The target is auxin-induced protein 15A from cotton (Gossypium).

Target sequence: MSYDDEEGLPLDVPKGHFVVYVGENRSRYIVPISFLSRPEFQSLLHQAEEEFGFDHERGLTIPCEEVVFQSLTSMLR

Starting nanobody, numbered sequentially along the chain: QVQLVESGGGLVQAGDSLRLSCAASGRTSSINYVAWFRQAPGKEREFVAAISSSDGSTYYADSVRGRFTISKDNAKNTVNLRMNSLKSEDTAIYYCAALNIDHPVLLRIRQLYDYWGQGTQVTVSS

Predicted starting complex, target first:
Amino acid sequence: MSYDDEEGLPLDVPKGHFVVYVGENRSRYIVPISFLSRPEFQSLLHQAEEEFGFDHERGLTIPCEEVVFQSLTSMLR
Amino acid sequence: QVQLVESGGGLVQAGDSLRLSCAASGRTSSINYVAWFRQAPGKEREFVAAISSSDGSTYYADSVRGRFTISKDNAKNTVNLRMNSLKSEDTAIYYCAALNIDHPVLLRIRQLYDYWGQGTQVTVSS
Repeated sequence: MSYDDEEGLPLDVPKGHFVVYVGENRSRYIVPISFLSRPEFQSLLHQAEEEFGFDHERGLTIPCEEVVFQSLTSMLR
Repeated sequence: QVQLVESGGGLVQAGDSLRLSCAASGRTSSINYVAWFRQAPGKEREFVAAISSSDGSTYYADSVRGRFTISKDNAKNTVNLRMNSLKSEDTAIYYCAALNIDHPVLLRIRQLYDYWGQGTQVTVSS
């Protein structure tokens, strides 16, 4: 019996998707690669670059509030 | 299509050096980064190093910074990984991969890499 771990257990991420971590709690989200072409998502990548630079050792961390991320990505779907 | 072929793996002692090469062929003009990943038994494939095709900028995982050097040889169309001061923790299959997206914050995300080599085994004994 295993439990999901918020630190990003090794999961079989669906093809065409990748993982991001959002906010101070670094909540884990699986998002489609197609989001990379969306200007709204590119703005989040720019924010991550400004806050953390290019060295995202523990995965891509997006510094926006989790509720903001959820609202934005729901619009992109 | 892009094809990537790794070479240079082997069995070495802790403290030794080893040089891996990645030969790229096919439609290589669209590649923005070439990276090395590695996968130890029971672990996920993890980022090691990357080099930009456009300006030669290099990026390293913290665990290898200062010990490994990534470089490219444009004449041979190869990317090399010189690994110095090898430790048993470096034991893994090493994969060459290519990324067609020009956003360096994305370099560590293995799901974004379109092309992968078959891998070359590096074993470091103590």

Every structure and binding outcome here is a prediction, with no experimental measurement behind it.

## Mutant 1: positions 105 and 112

The binder gets isoleucine in place of both Val105 and Leu112, in its CDR3 loop. Val105 nestles among the target's Leu45, Glu49, Phe54, His56 and Leu60, while Leu112 rests on target Phe18, Ile33 and Leu36. With these substitutions, predicted binding is essentially unchanged.

Ile112 keeps the same partners, and Ile105 trades target Leu45 and Phe54 for Ala48. Both sites seem to tolerate a similar branched hydrocarbon. The starting design remains the best so far.

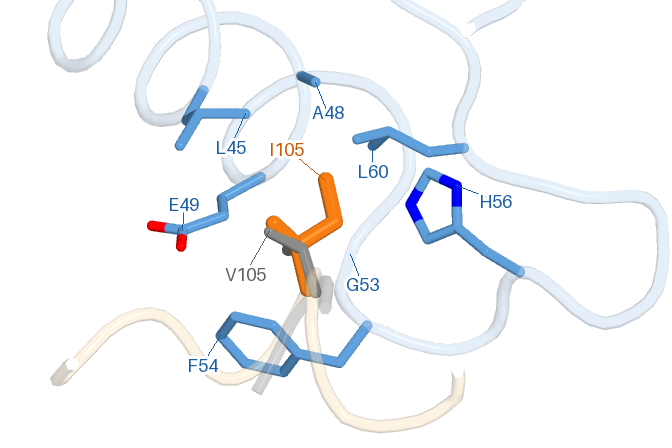
Isoleucine (orange) in place of Val105 (gray), with target residues in blue, including Leu45, Ala48 and Leu60. Dashes in these pictures mark polar contacts in a single prediction; a bond that most other predictions lack is treated as absent in the text.

## Mutant 2: positions 108 and 109

Here the binder has lysine in place of Arg108, which forms salt bridges with target Asp55 and Glu57, and tyrosine in place of Ile109, which lies against target Phe18 and Leu60. The change is predicted to be about neutral and is not kept.

The binder shifts, and Lys108 retains only the Asp55 bridge. Tyr109 preserves the hydrophobic contacts and hydrogen bonds to the backbone of target Val19, so gains may offset losses.

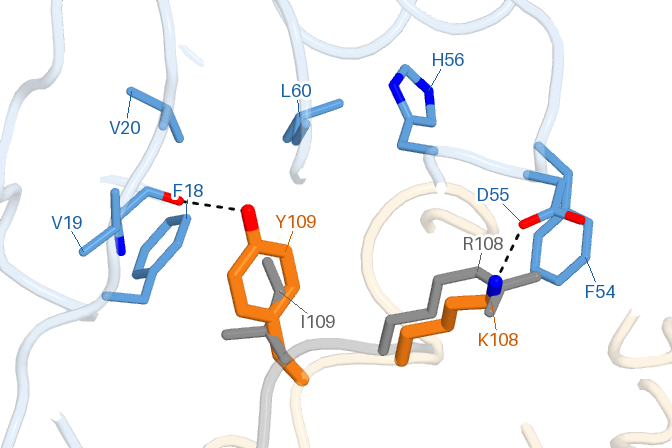
Lysine in place of Arg108 and tyrosine in place of Ile109, with target Phe18, Val19, Asp55 and Leu60.

## Mutant 3: positions 105 and 106

This mutant has histidine in place of Val105 and glutamate in place of Leu106. Between them, the original residues cover the target's Leu36, Leu45, Phe54 and Leu60. It is expected to be a far poorer binder than the best design so far.

No reliable bound arrangement emerges. Plausibly, polar side chains cost too much to bury against this oily surface.

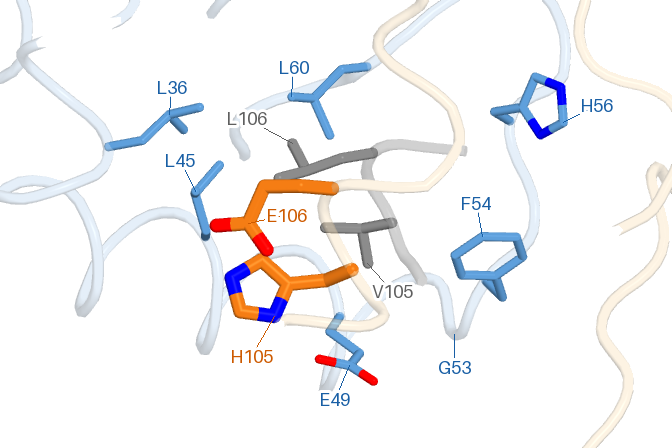
Histidine in place of Val105 and glutamate in place of Leu106, with target Leu36, Leu45 and Phe54.

## Mutant 4: positions 105 and 106 again

Over the same target leucines, the binder now carries methionine in place of Val105 and lysine in place of Leu106. In the prediction, it falls far short of the best design so far.

The binder shifts, Met105 holds on only to target Glu49, and Lys106 just grazes target Leu36. Methionine is hydrophobic but may be too long for valine's niche, while lysine brings charge to a nonpolar patch.

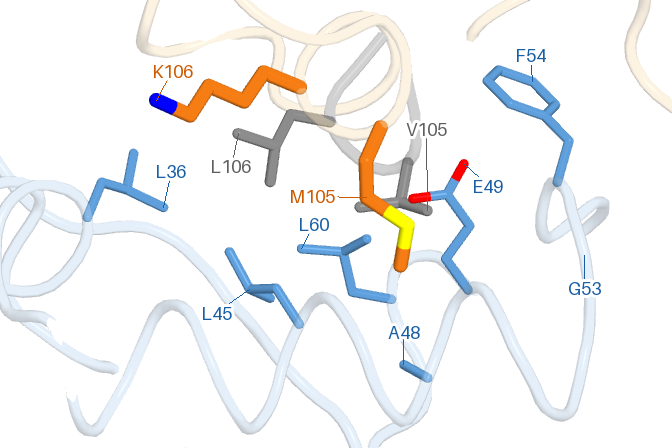
Methionine in place of Val105 and lysine in place of Leu106, with target Leu36, Leu45 and Glu49.

## Mutant 5: positions 105 and 108

Leucine goes in place of Val105, which reaches from target Leu45 to Phe54, and threonine in place of Arg108, the partner of target Asp55 and Glu57. When both enter the best design so far, predicted binding weakens.

In a shifted pose, Leu105 gains target Ala48 but leaves Phe54 and His56. Thr108 touches only target His56. Being short and uncharged, it cannot replace the salt bridges, which probably contributes to the loss.

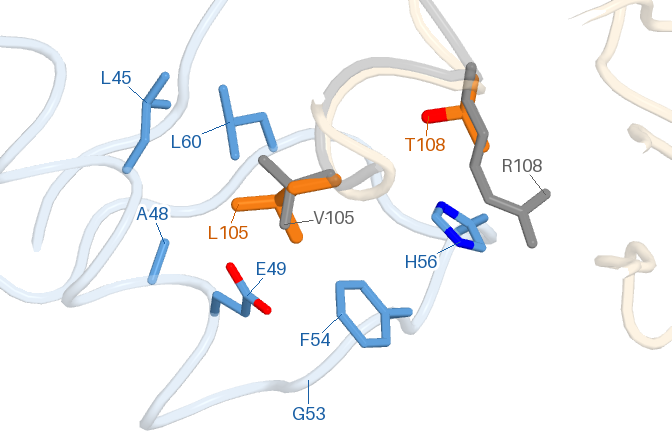
Leucine in place of Val105 and threonine in place of Arg108, with target Leu45, Ala48 and His56.

## Mutant 6: positions 109 and 112

The binder takes tyrosine in place of Ile109 and methionine in place of Leu112, two residues that share the target's Phe18. The prediction points to a worse binder.

The nanobody docks differently, with Tyr109 on target Phe54, His56 and Leu60, and Met112 on Leu60. Neither holds Phe18. Tyrosine is tolerated in mutant 2, so suspicion falls on the flexible methionine or on the combination.

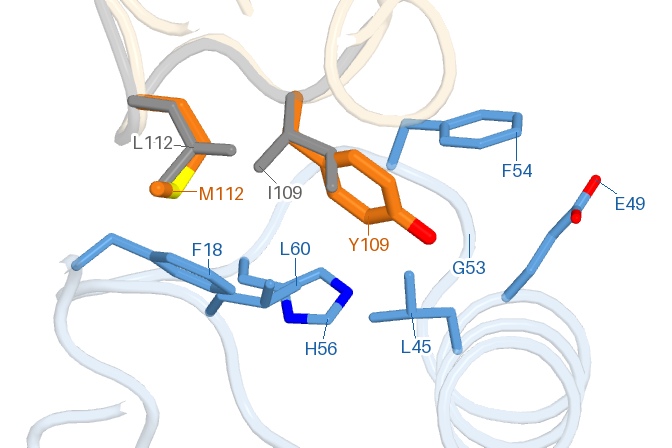
Tyrosine in place of Ile109 and methionine in place of Leu112, with target Phe18, Phe54 and Leu60 and the old binder overlaid on the new pose.

## Mutant 7: positions 59 and 103

Next come methionine in place of Tyr59, a CDR2 residue touching target Phe54, and phenylalanine in place of His103, a CDR3 residue with no consistent partner. This is predicted to bind better than the best design so far, and both substitutions carry forward.

Phe103 lies along a target helix, against Gln42, Leu45 and His46. Met59 keeps target Phe54 and adds Asp55. The nonpolar ring probably helps by covering more of the helix, though either substitution could contribute.

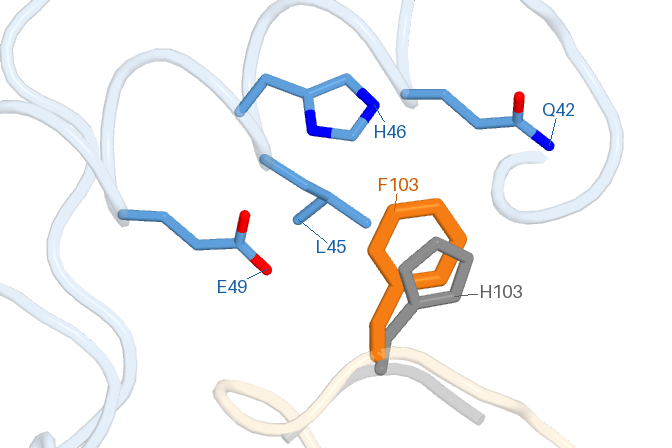
Phenylalanine in place of His103, with target Gln42, Leu45, His46 and Glu49.

## Mutant 8: positions 103 and 105

This binder carries leucine in place of Phe103 and asparagine in place of Val105, both of which press on target Leu45. Its computed binding is far below that of the best design so far.

Leu103 only brushes Leu45. Asn105 hydrogen bonds to that residue's backbone and still meets target Phe54, but loses valine's other partners. The hydrogen bond apparently cannot repay the lost packing.

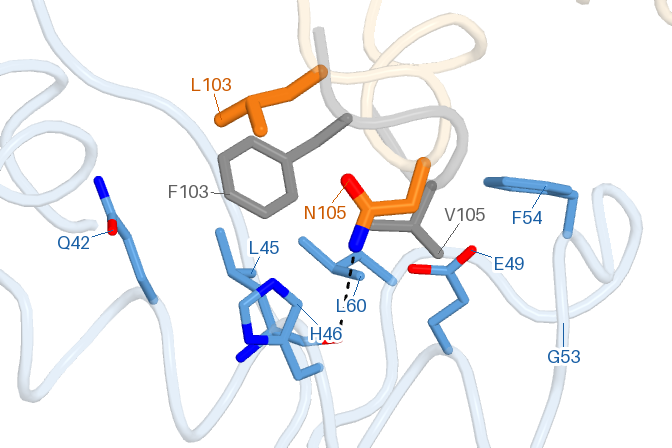
Leucine in place of Phe103 and asparagine in place of Val105, with target Leu45, His46 and Phe54.

## Mutant 9: positions 101 and 112

In CDR3, phenylalanine goes in place of Ile101, which scarcely reaches target Leu36, and isoleucine in place of Leu112, which sits on target Phe18, Ile33 and Leu36. With this pair, predicted binding improves, and both are kept.

Phe101 now rests against Leu36, while Ile112 keeps leucine's partners. Since Ile112 also appears in the neutral mutant 1, the ring's longer reach is the likelier explanation.

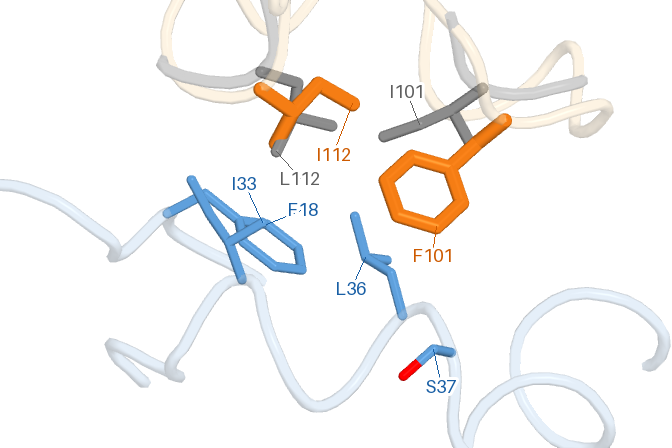
Phenylalanine in place of Ile101 and isoleucine in place of Leu112, with target Phe18, Ile33, Leu36 and Ser37.

## Mutant 10: positions 103 and 111

Aspartate goes in place of the helix-facing Phe103, and asparagine in place of Gln111, which skims target Val13, His17, Phe18 and Ile33. The computed verdict is a much worse binder.

Asn111 hydrogen bonds to the backbone of His17, but Asp103 puts a negative charge near target Glu49. Binder Val105 and Leu106 also lose target Leu45. Repulsion and lost packing probably compound each other.

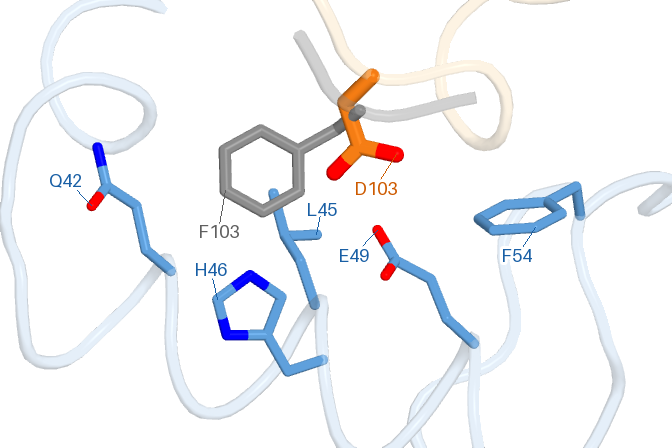
Aspartate in place of Phe103, with target Gln42, Leu45, His46 and Glu49.

## Mutant 11: positions 59 and 112

The binder gets valine in place of Met59, which touches target Phe54 and Asp55, and tryptophan in place of Ile112, which touches target Phe18, Ile33 and Leu36. It is expected to bind far more weakly than the best design so far.

The modelled pose is too uncertain for contacts to explain this. Tryptophan may be too bulky for the site, but valine could share the blame.

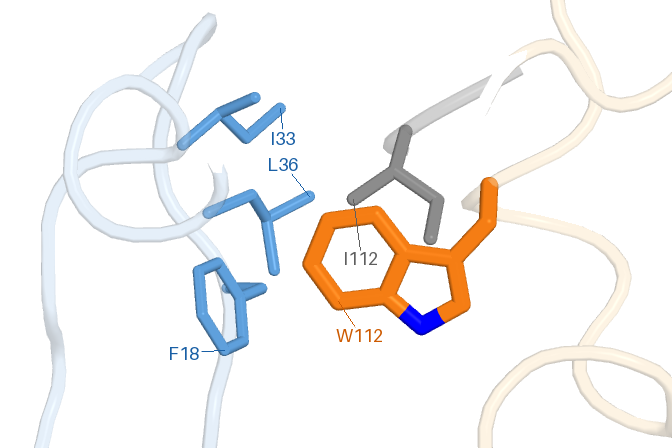
Tryptophan in place of Ile112, with target Phe18, Ile33 and Leu36.

## Mutant 12: positions 110 and 112

Here proline stands in place of Arg110, which has no lasting target contact, and valine in place of Ile112, on the target's Phe18, Ile33 and Leu36. This mutant outperforms the best design so far in predicted binding, and both substitutions stay.

The contacts do not explain the gain: Pro110 has no steady partner either, and Val112 gives up Ile33. Proline restricts the backbone and might hold CDR3 in a suitable shape, but that is conjecture.

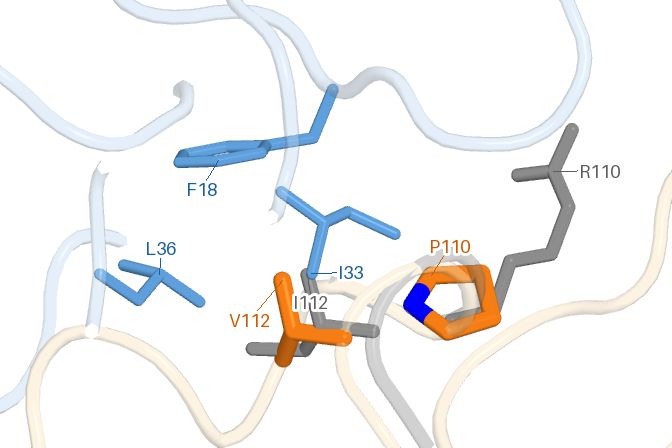
Proline in place of Arg110 and valine in place of Ile112, with target Phe18, Ile33 and Leu36.

## Mutant 13: positions 103 and 111 again

Leucine goes in place of both Phe103, which covers target Gln42, Leu45 and His46, and Gln111, which lightly touches target His17, Phe18 and Ile33. Once these are introduced, predicted binding drops sharply.

Both leucines make only glancing contacts, and binder Val105 loses target Leu45 and Phe54. Together with mutant 8, this suggests that position 103 needs a broad, flat ring as well as hydrophobicity.

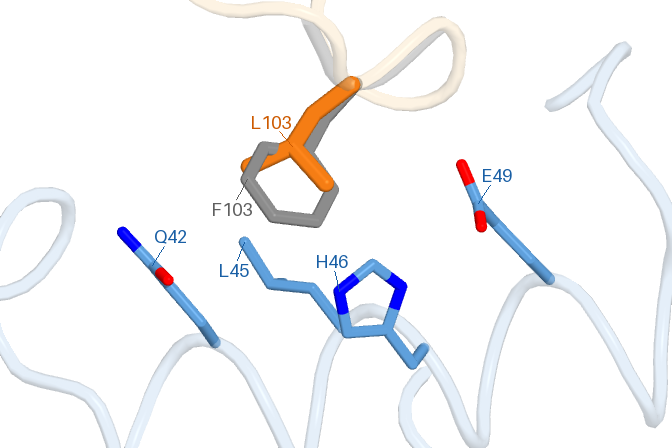
Leucine in place of Phe103, with target Gln42, Leu45, His46 and Glu49.

## Mutant 14: positions 103 and 104

The binder takes tyrosine in place of Phe103, on the target helix, and leucine in place of Pro104, which leans on target Phe54. The prediction is for weaker binding.

Tyr103 keeps target Gln42 and Leu45 but swaps His46 for Glu49, to which the backbone of Leu104 also hydrogen bonds. Binder Arg108 loses its bridge to target Asp55. The added hydroxyl or the loss of proline's rigidity may unsettle the loop.

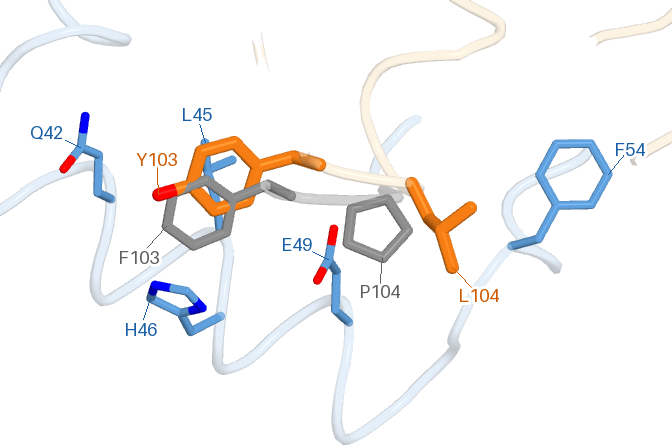
Tyrosine in place of Phe103 and leucine in place of Pro104, with target Leu45, Glu49 and Phe54.

## Mutant 15: positions 101 and 106

This mutant has aspartate in place of Phe101, which now contacts target Leu36 and Ser37, and lysine in place of Leu106, which also meets Leu36. It is modelled as a much poorer binder than the best design so far.

No dependable pose is found. Surrounding a target leucine with charges would presumably remove its hydrophobic cover.

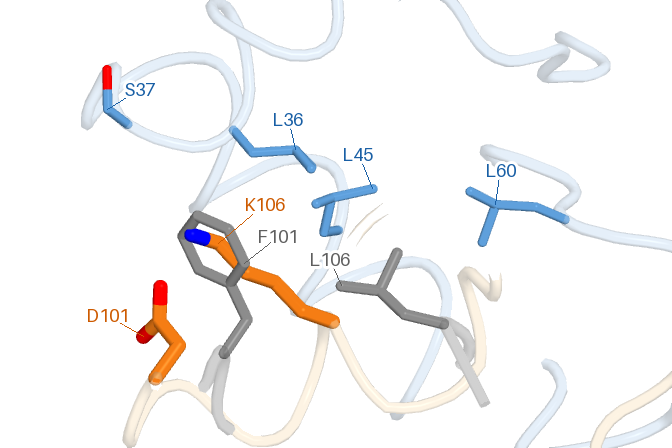
Aspartate in place of Phe101 and lysine in place of Leu106, with target Leu36, Ser37 and Leu45.

## Mutant 16: positions 59 and 103 again

Two starting residues return: tyrosine in place of Met59, now touching target Asp55, and histidine in place of Phe103, on target Gln42, Leu45 and His46. This version trails the best design so far in predicted binding.

Tyr59 goes back to target Phe54, and His103 touches only Leu45. This mirrors mutant 7 and again suggests that covering the helix matters, though the two positions still change together.

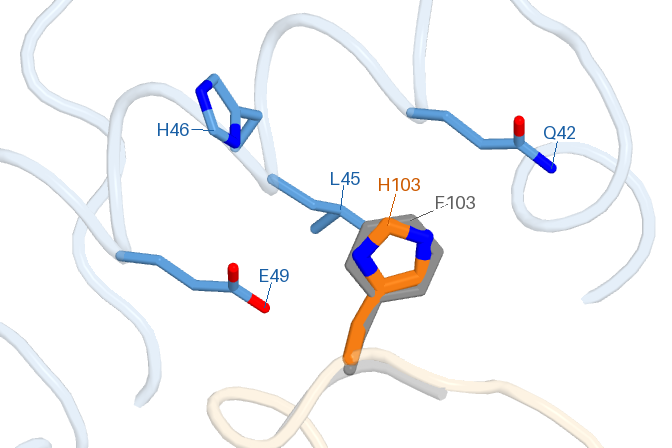
Histidine in place of Phe103, with target Gln42, Leu45, His46 and Glu49.

## Mutant 17: positions 101 and 109

Tyrosine goes in place of Phe101, on target Leu36 and Ser37, and lysine in place of Ile109, on target Phe18 and Leu60. With both introduced, predicted binding is greatly weakened.

Tyr101 keeps only Leu36, and binder Val105 loses target Leu45. Lys109 retains isoleucine's partners and hydrogen bonds to the backbone of target Val19. Tyrosine makes those same contacts in the neutral mutant 2, so burying lysine's charge is a likely cost.

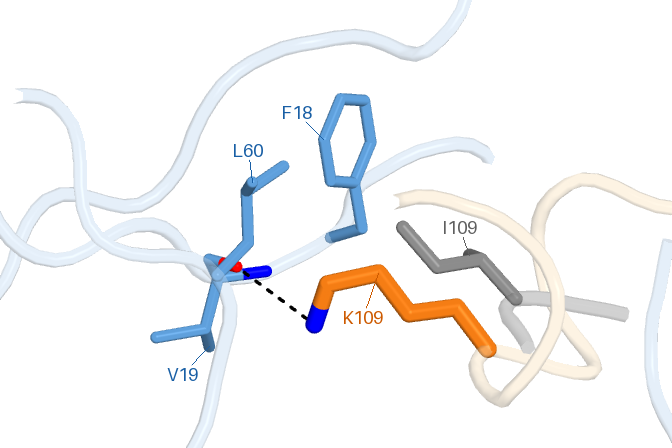
Lysine in place of Ile109, with target Phe18, Val19 and Leu60.

## What this target wants

The best design overall is mutant 12, predicted to bind far better than the start, with a confidently modelled interface. It carries Met59, Phe101, Phe103, Pro110 and Val112.

Final sequence: QVQLVESGGGLVQAGDSLRLSCAASGRTSSINYVAWFRQAPGKEREFVAAISSSDGSTMYADSVRGRFTISKDNAKNTVNLRMNSLKSEDTAIYYCAALNFDFPVLLRIPQVYDYWGQGTQVTVSS

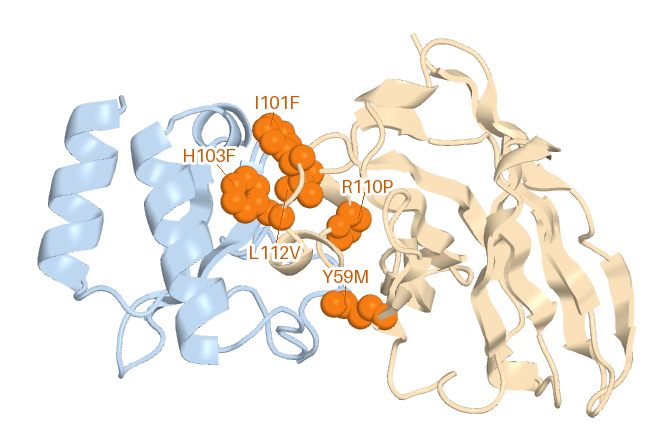
The final complex, with the target in pale blue, the binder in pale orange and side chains that differ from the start as orange spheres.

The predictions favor a largely hydrophobic CDR3, although paired substitutions leave each residue's share uncertain. They prefer phenylalanine at binder position 103, against the target's Gln42, Leu45 and His46, and at 101, over target Leu36 and Ser37. Branched hydrocarbons fill out the interface: valine or isoleucine at 105 near target Leu60, leucine at 106 on target Leu36, and isoleucine at 109 with a compact residue such as valine at 112 around target Phe18.

At the target's acidic loop, the favored design pairs Arg108 with Asp55 and Glu57, supported by the binder's Met59 and framework Arg65. It also has prolines at 104 and 110, which may steady CDR3.

The predictions disfavor designs with charges at 101, 103, 106 or 109, polar or longer side chains at 105, leucine at 103, threonine at 108, or methionine or tryptophan at 112. A new hydrogen bond does not appear to make up for lost hydrophobic fit.